# Side-chain substitutions in a nanobody modelled against 8-oxo-dGTP diphosphatase

The starting design is a 114-residue nanobody, modelled against strands, loops and a helix of an 8-oxo-dGTP diphosphatase from Pseudomonadota. All structures and effects on binding described here are computed, and none is measured.

Target sequence: MPNTAPEQHVIALVAVFNSNHELLLLKRPDDVHCGGLWSLPGGKIENNEMPLQAALRELKEETNLSGKIWRHLGKSSHSYADRTLHFLLFVCYCPDISNIHAESEYIWLKRDTLDPYPMPEANKKLIDMLFMDEVDNYLNTL

Starting nanobody: QVQLVESGGGLVQAGGSLRLSCAASGSISGNVYMGWYRQAPGKQRELVAAIIGGDFTRYADSVKGRFTLSRDNAKNTVYLQMNSLKPEDTAVYYCNVELNRTYWGQGTQVTVSS

This is the structural model for those sequences.
């Protein structure tokens, strides 16, 4: 067993819903960890950055989208041999997607049609959160 | 609505200790980020310590080993135990909770004299 403490990373992830209540997934580049799998927009929280700031920044950087009506849904952790990832999941609403620009492949889909889109194991618990009553209530108030 | 009230600040000699408290009013059930930031005059606000999801704590490098963040969920309160205080720890300390927006307390002054 390694004798070093695992690295700890805090990741902000964003479930972006459009006006049709479809969720955005991005395909991870083939040359990165879990390449070729689908995931939510997001990334590591920078020094002194608060989680919501990170969520807004990552969404803008990866997709050129600006979301509104932000909510924090929850946290999930996933451990690898050399690191632990702490995911903070947000939702937001983006009714105008005309300016979307992503370097990687993306798709908008209903959250109950996710099965054909393989995702990293770490994301599966986060996807389960998107089916909680809180999200139904959120979408119904848009 | 969430209101945050900090307490426990004051004047202390270098090498001393203080314990800050941040009590939250209102519902913060399910909150995943609550912590402390500080701001010295003329400087940017910086992270001190934050608890994530009730089970993982981030610390700024400058305070690791000296400060301990803890949480009492029954009282909706986080505590920052500050030991081995240095004059550079002098700042206004702000508690925060991040939900649909960031909620801040009004701050409590900590002054460490040499």

Numbering is sequential along each chain, and residues are the nanobody's unless assigned to the target.

In CDR1, Val32 rests on target His72 and Tyr33 on target Pro51. In CDR2, Ile52 meets target Val10, Lys75 and Leu88, Asp55 forms a salt bridge with that lysine, and Phe56 lies against target Gln8 and His86. Glu98 of CDR3 covers target Pro51 and Leu52, hydrogen-bonding to the latter's backbone. Tyr37, Thr102 and Trp104 surround target Met50, while framework Leu47 makes a backbone hydrogen bond to target Asn48.

Each variant is built from and compared with the current lead, initially this design.

## 1. Asp55 to Gly, Phe56 to Tyr

Engineered into the starting design, these CDR2 substitutions are predicted to loosen binding greatly. No reliable pose emerges. Glycine cannot pair with target Lys75, and tyrosine adds a hydroxyl near target Gln8 and His86, but their effects cannot be separated.

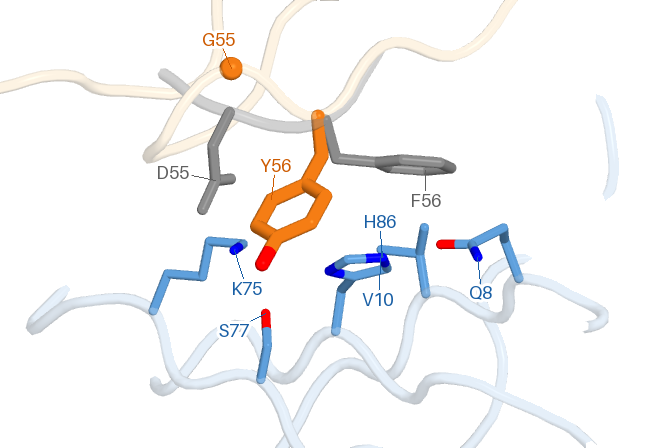
Asp55 to Gly and Phe56 to Tyr, overlaid on the earlier pose near target Gln8, Lys75 and His86, with old side chains gray, new ones orange and target residues blue. Only one of the repeated predictions is pictured each time, with dashes for its possible hydrogen bonds; only those that persist from model to model count as bonds in the text.

## 2. Asp55 to Gln, Arg58 to Asn

The computed outcome of this pair is a strongly destabilized complex. Its geometry is uncertain. Both charges disappear, and although Arg58 only grazes target Glu46 and Glu49, its attraction to these acids may matter.

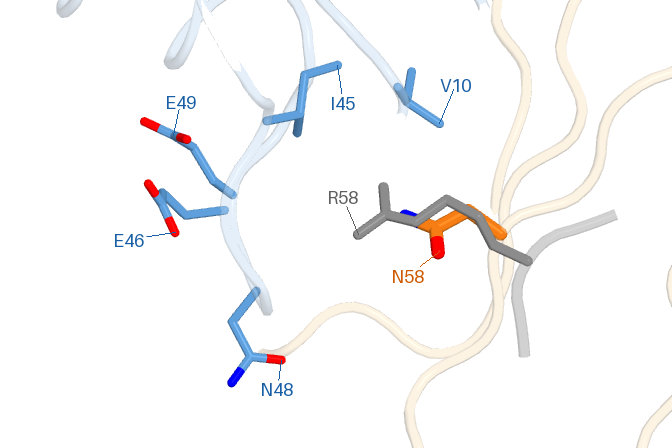
Arg58 to Asn near target Glu46 and Glu49.

## 3. Arg58 to Glu, Leu99 to Thr

These substitutions sharply reduce predicted affinity. No dependable pose remains. Leu99 of CDR3 only brushes target His72 in the lead, so repulsion between Glu58 and the target's acidic loop is the more plausible cause.

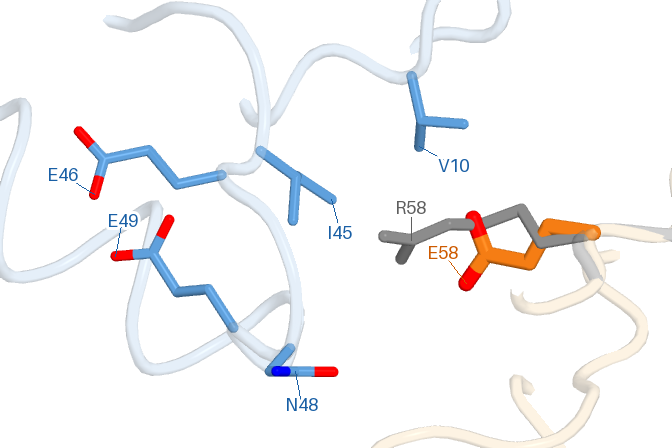
Arg58 to Glu, overlaid on the earlier pose near target Glu46 and Glu49.

## 4. Val32 to Ile, Gly53 to Arg

What this pair produces is much weaker predicted binding. The nanobody cannot be placed with confidence. Isoleucine may crowd target His72, while arginine brings bulk and like charge to a position bordering target Lys75.

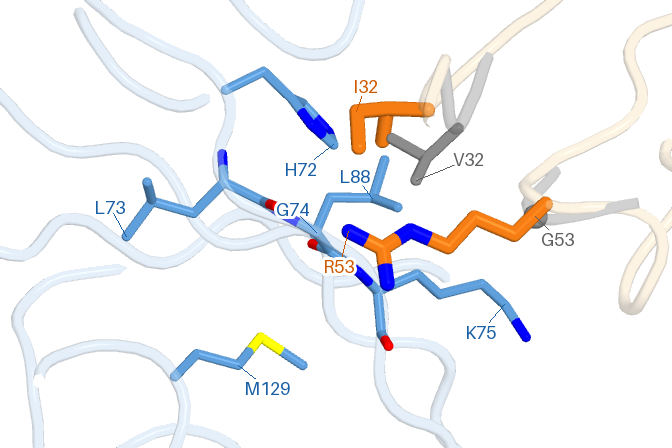
Val32 to Ile and Gly53 to Arg, overlaid on the earlier pose near target His72 and Lys75.

## 5. Ile52 to Val, Phe56 to Leu

Introduced together, these substitutions tighten modelled binding, and the variant becomes the current lead. Val52 keeps target Val10 and trades target Lys75 and Leu88 for Pro51. Leu56 retains the phenylalanine's partners and adds target Val10.

Asn31 and Tyr33 now engage target His72, the tyrosine through a hydrogen bond, while the Asp55 salt bridge and Trp104 contact lapse. Smaller hydrophobic side chains may let the loops seat better, although neither substitution is isolated.

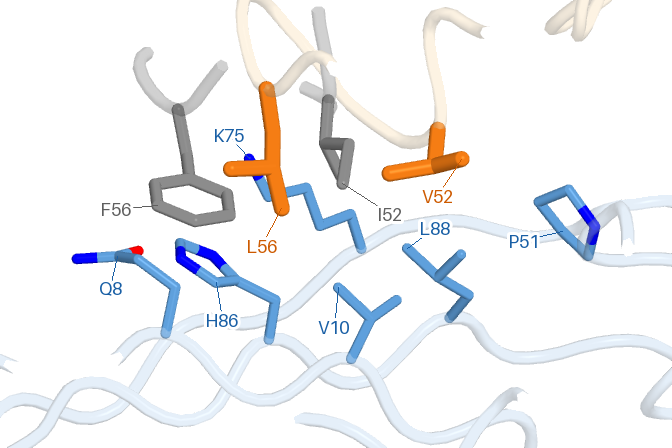
Ile52 to Val and Phe56 to Leu near target Val10, Pro51 and His86.

## 6. Tyr33 to Arg, Val52 to Ile

The predicted result of these substitutions is a far less stable complex. No credible pose is found. Isoleucine merely restores the starting residue, so suspicion falls on arginine, which replaces a ring nestled among target Pro51, His72, Leu88 and Phe90 with a charge.

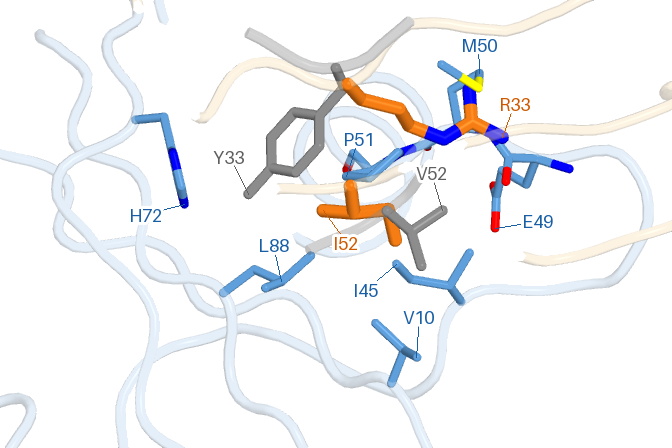
Tyr33 to Arg and Val52 to Ile, overlaid on the earlier pose near target Pro51, His72 and Leu88.

## 7. Ala50 to Trp, Arg58 to Gly

This CDR2 pair greatly lowers expected affinity. Trp50 extends beyond the alanine's partner, target Met50, to target Val10 and Pro51, while Gly58 holds no lasting contact. The nanobody shifts, and framework Tyr37 and Leu47 lose their hydrogen bonds to target Asn48. The large indole may force this displacement.

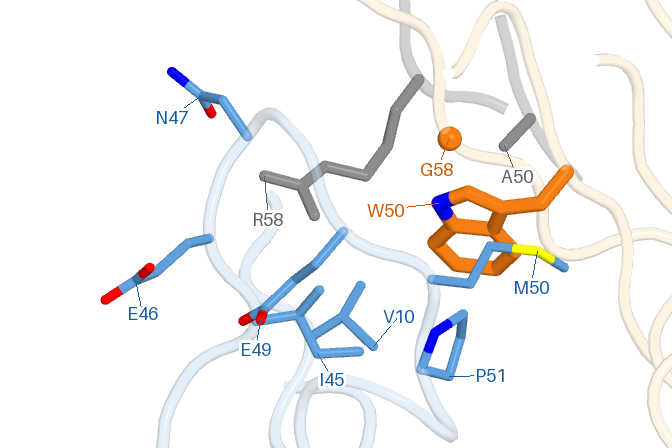
Ala50 to Trp and Arg58 to Gly near target Val10, Glu46, Met50 and Pro51.

## 8. Asn31 to Asp, Leu56 to Ile

These substitutions yield essentially unaltered predicted binding, and the lead stands. In CDR1, Asp31 exchanges a hydrogen bond to target His72 for a salt bridge with target Lys75. Ile56 keeps target Val10 and His86 but leaves Gln8. The framework bonds to target Asn48 also go, so gains and losses may cancel.

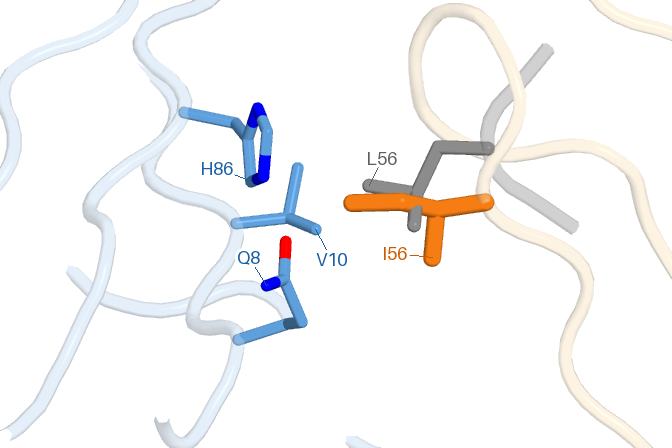
Leu56 to Ile near target Gln8, Val10 and His86.

## 9. Asn31 to His, Glu98 to Asp

Built into the current lead, this pair is predicted to loosen binding markedly. His31 touches target His72 without hydrogen-bonding to it. Asp98 still bonds to the backbone of target Leu52 but loses target Pro51 and Gln53, probably because it is too short. The Asp55 salt bridge returns without rescuing the variant.

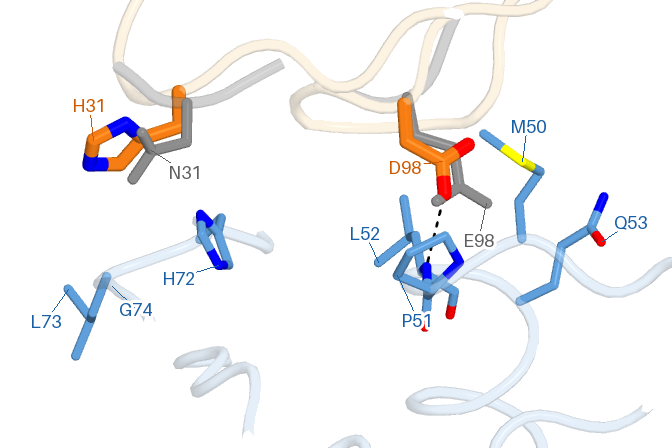
Asn31 to His and Glu98 to Asp near target Pro51, Leu52, Gln53 and His72.

## 10. Glu98 to Phe, Arg101 to Phe

The modelled outcome of these CDR3 substitutions is severe destabilization. The pose is unresolved. Arg101 only skims target Leu52, whereas Glu98 accepts backbone hydrogen bonds at the start of a target helix, a role that phenylalanine cannot fill.

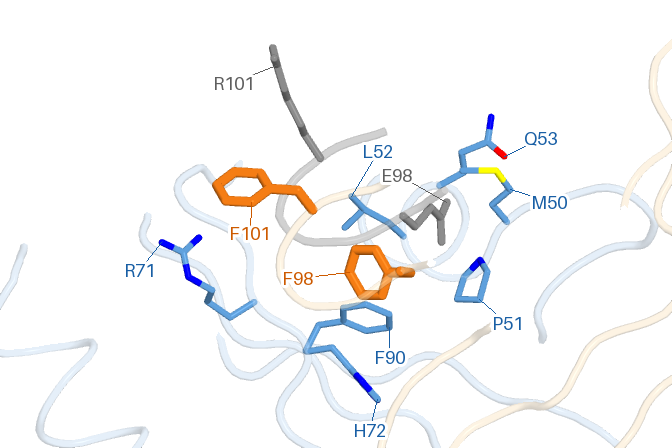
Glu98 to Phe and Arg101 to Phe near target Pro51, Leu52 and Gln53.

## 11. Gly35 to Tyr, Arg101 to Lys

This pair reduces computed affinity substantially. No trustworthy pose results. Lysine conserves a peripheral charge, so the likelier difficulty is fitting a tyrosine ring where Gly35 borders target Met50.

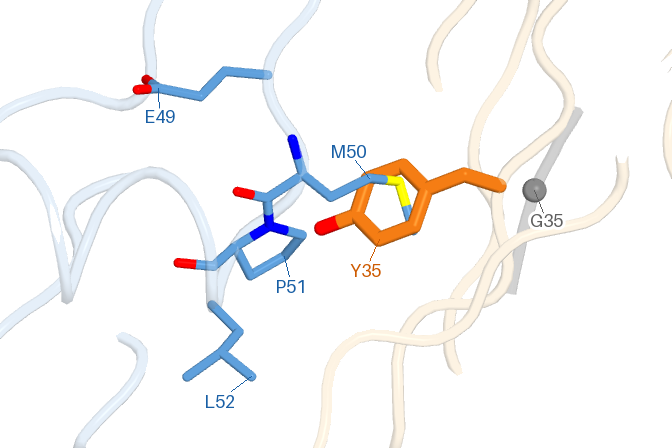
Gly35 to Tyr, overlaid on the earlier pose near target Met50.

## 12. Gly53 to Thr, Leu56 to Asp

What these substitutions produce is far weaker expected binding. The placement is again uncertain. Aspartate puts a charge where leucine covers target Val10 and His86, and threonine may restrict the CDR2 backbone near target Lys75.

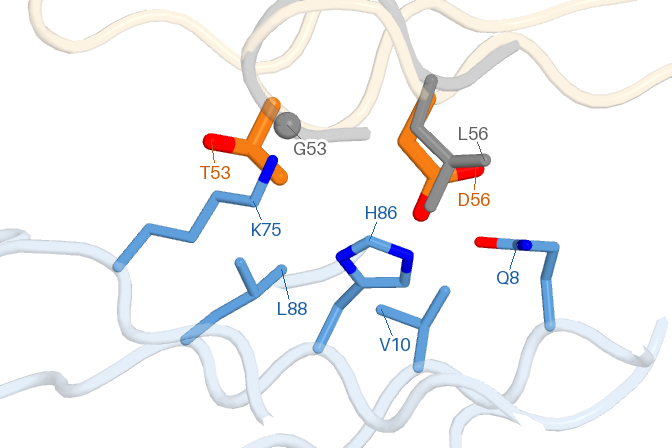
Gly53 to Thr and Leu56 to Asp, overlaid on the earlier pose near target Val10, Lys75 and His86.

## 13. Tyr33 to Phe, Asn96 to Leu

Engineered into the current lead, this pair tightens predicted binding and is carried forward. Phe33 keeps the tyrosine's packing but gives up its hydrogen bond to target His72, whose backbone now bonds to Asn31. In CDR3, Leu96 settles against target Met50, which asparagine scarcely reaches. Both changes plausibly suit these largely nonpolar surroundings.

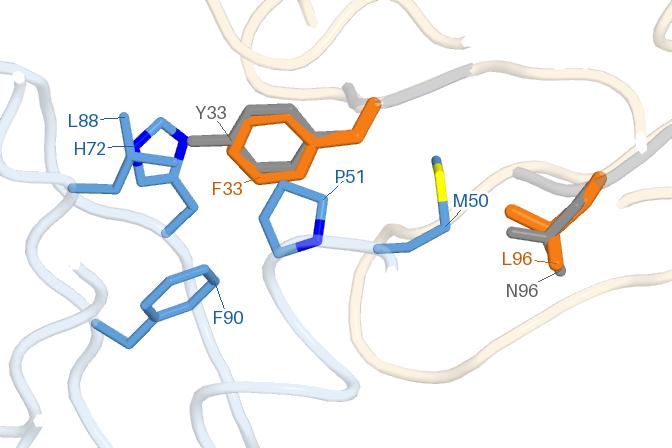
Tyr33 to Phe and Asn96 to Leu near target Met50, Pro51, His72 and Phe90.

## 14. Asn31 to Gln, Arg58 to Tyr

The computed effect of these substitutions is a greatly destabilized complex. In the lead, Asn31 and Arg58 hydrogen-bond to the backbone of target His72 and Glu46, respectively. Neither replacement maintains a contact, suggesting that side-chain reach and chemistry matter here.

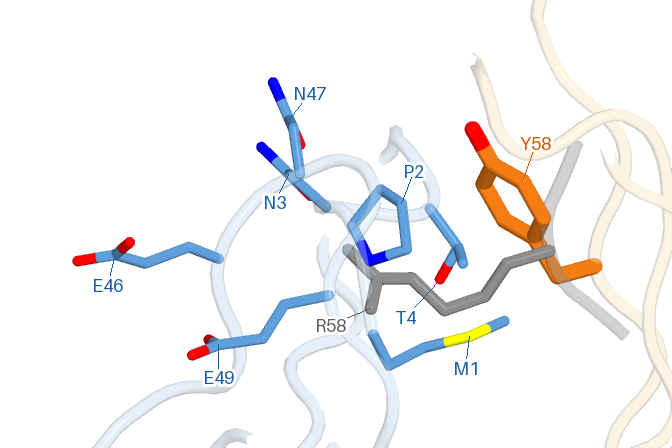
Arg58 to Tyr near target Glu46, Asn47 and Glu49.

## 15. Val52 to Ile, Leu96 to Asn

These reversions are roughly neutral for predicted affinity, leaving the lead in place. Ile52 meets target Val10 and Pro51 as valine does, while Asn96 largely withdraws from target Met50. This hints that Leu56 and Phe33 matter more to the earlier gains than their partner substitutions.

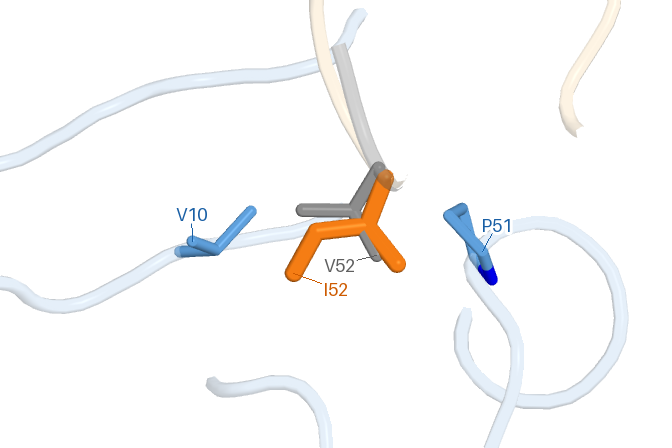
Val52 to Ile near target Val10 and Pro51.

## The resulting design

Variant 13 is the best overall, carrying Phe33, Val52, Leu56 and Leu96. It is predicted to bind far better than the starting design, with moderate confidence in its interface.

Final nanobody: QVQLVESGGGLVQAGGSLRLSCAASGSISGNVFMGWYRQAPGKQRELVAAIVGGDLTRYADSVKGRFTLSRDNAKNTVYLQMNSLKPEDTAVYYCLVELNRTYWGQGTQVTVSS

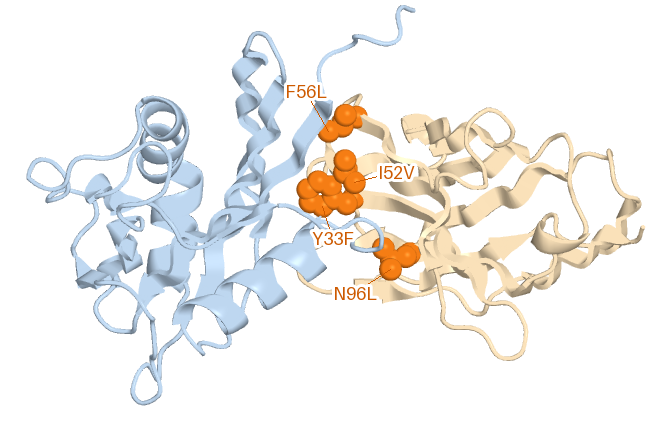
The final complex, with the target pale blue, the nanobody pale orange and side chains differing from the start as orange spheres.

## What this target asks of a binder

The predictions favor a hydrophobic centre: phenylalanine at 33 against target Pro51, His72, Leu88 and Phe90, valine or isoleucine at 52 over target Val10, and leucine or isoleucine at 56 beside target His86. Tyr37 and Ala50 cover target Met50, where Leu96 appears optional.

Around this centre, they favor polar groups that reach the target's backbone: Glu98 to target Leu52 and Gln53, Arg58 to target Glu46, and Asn31 to target His72, although aspartate is tolerated at 31. A salt bridge to target Lys75 does not by itself ensure good predicted binding.

Because every variant pairs its substitutions, individual effects remain inferences. With that caveat, the predictions argue against charge at 33 or 56, added bulk at 35, 50 or 53, and replacing Arg58 or Glu98.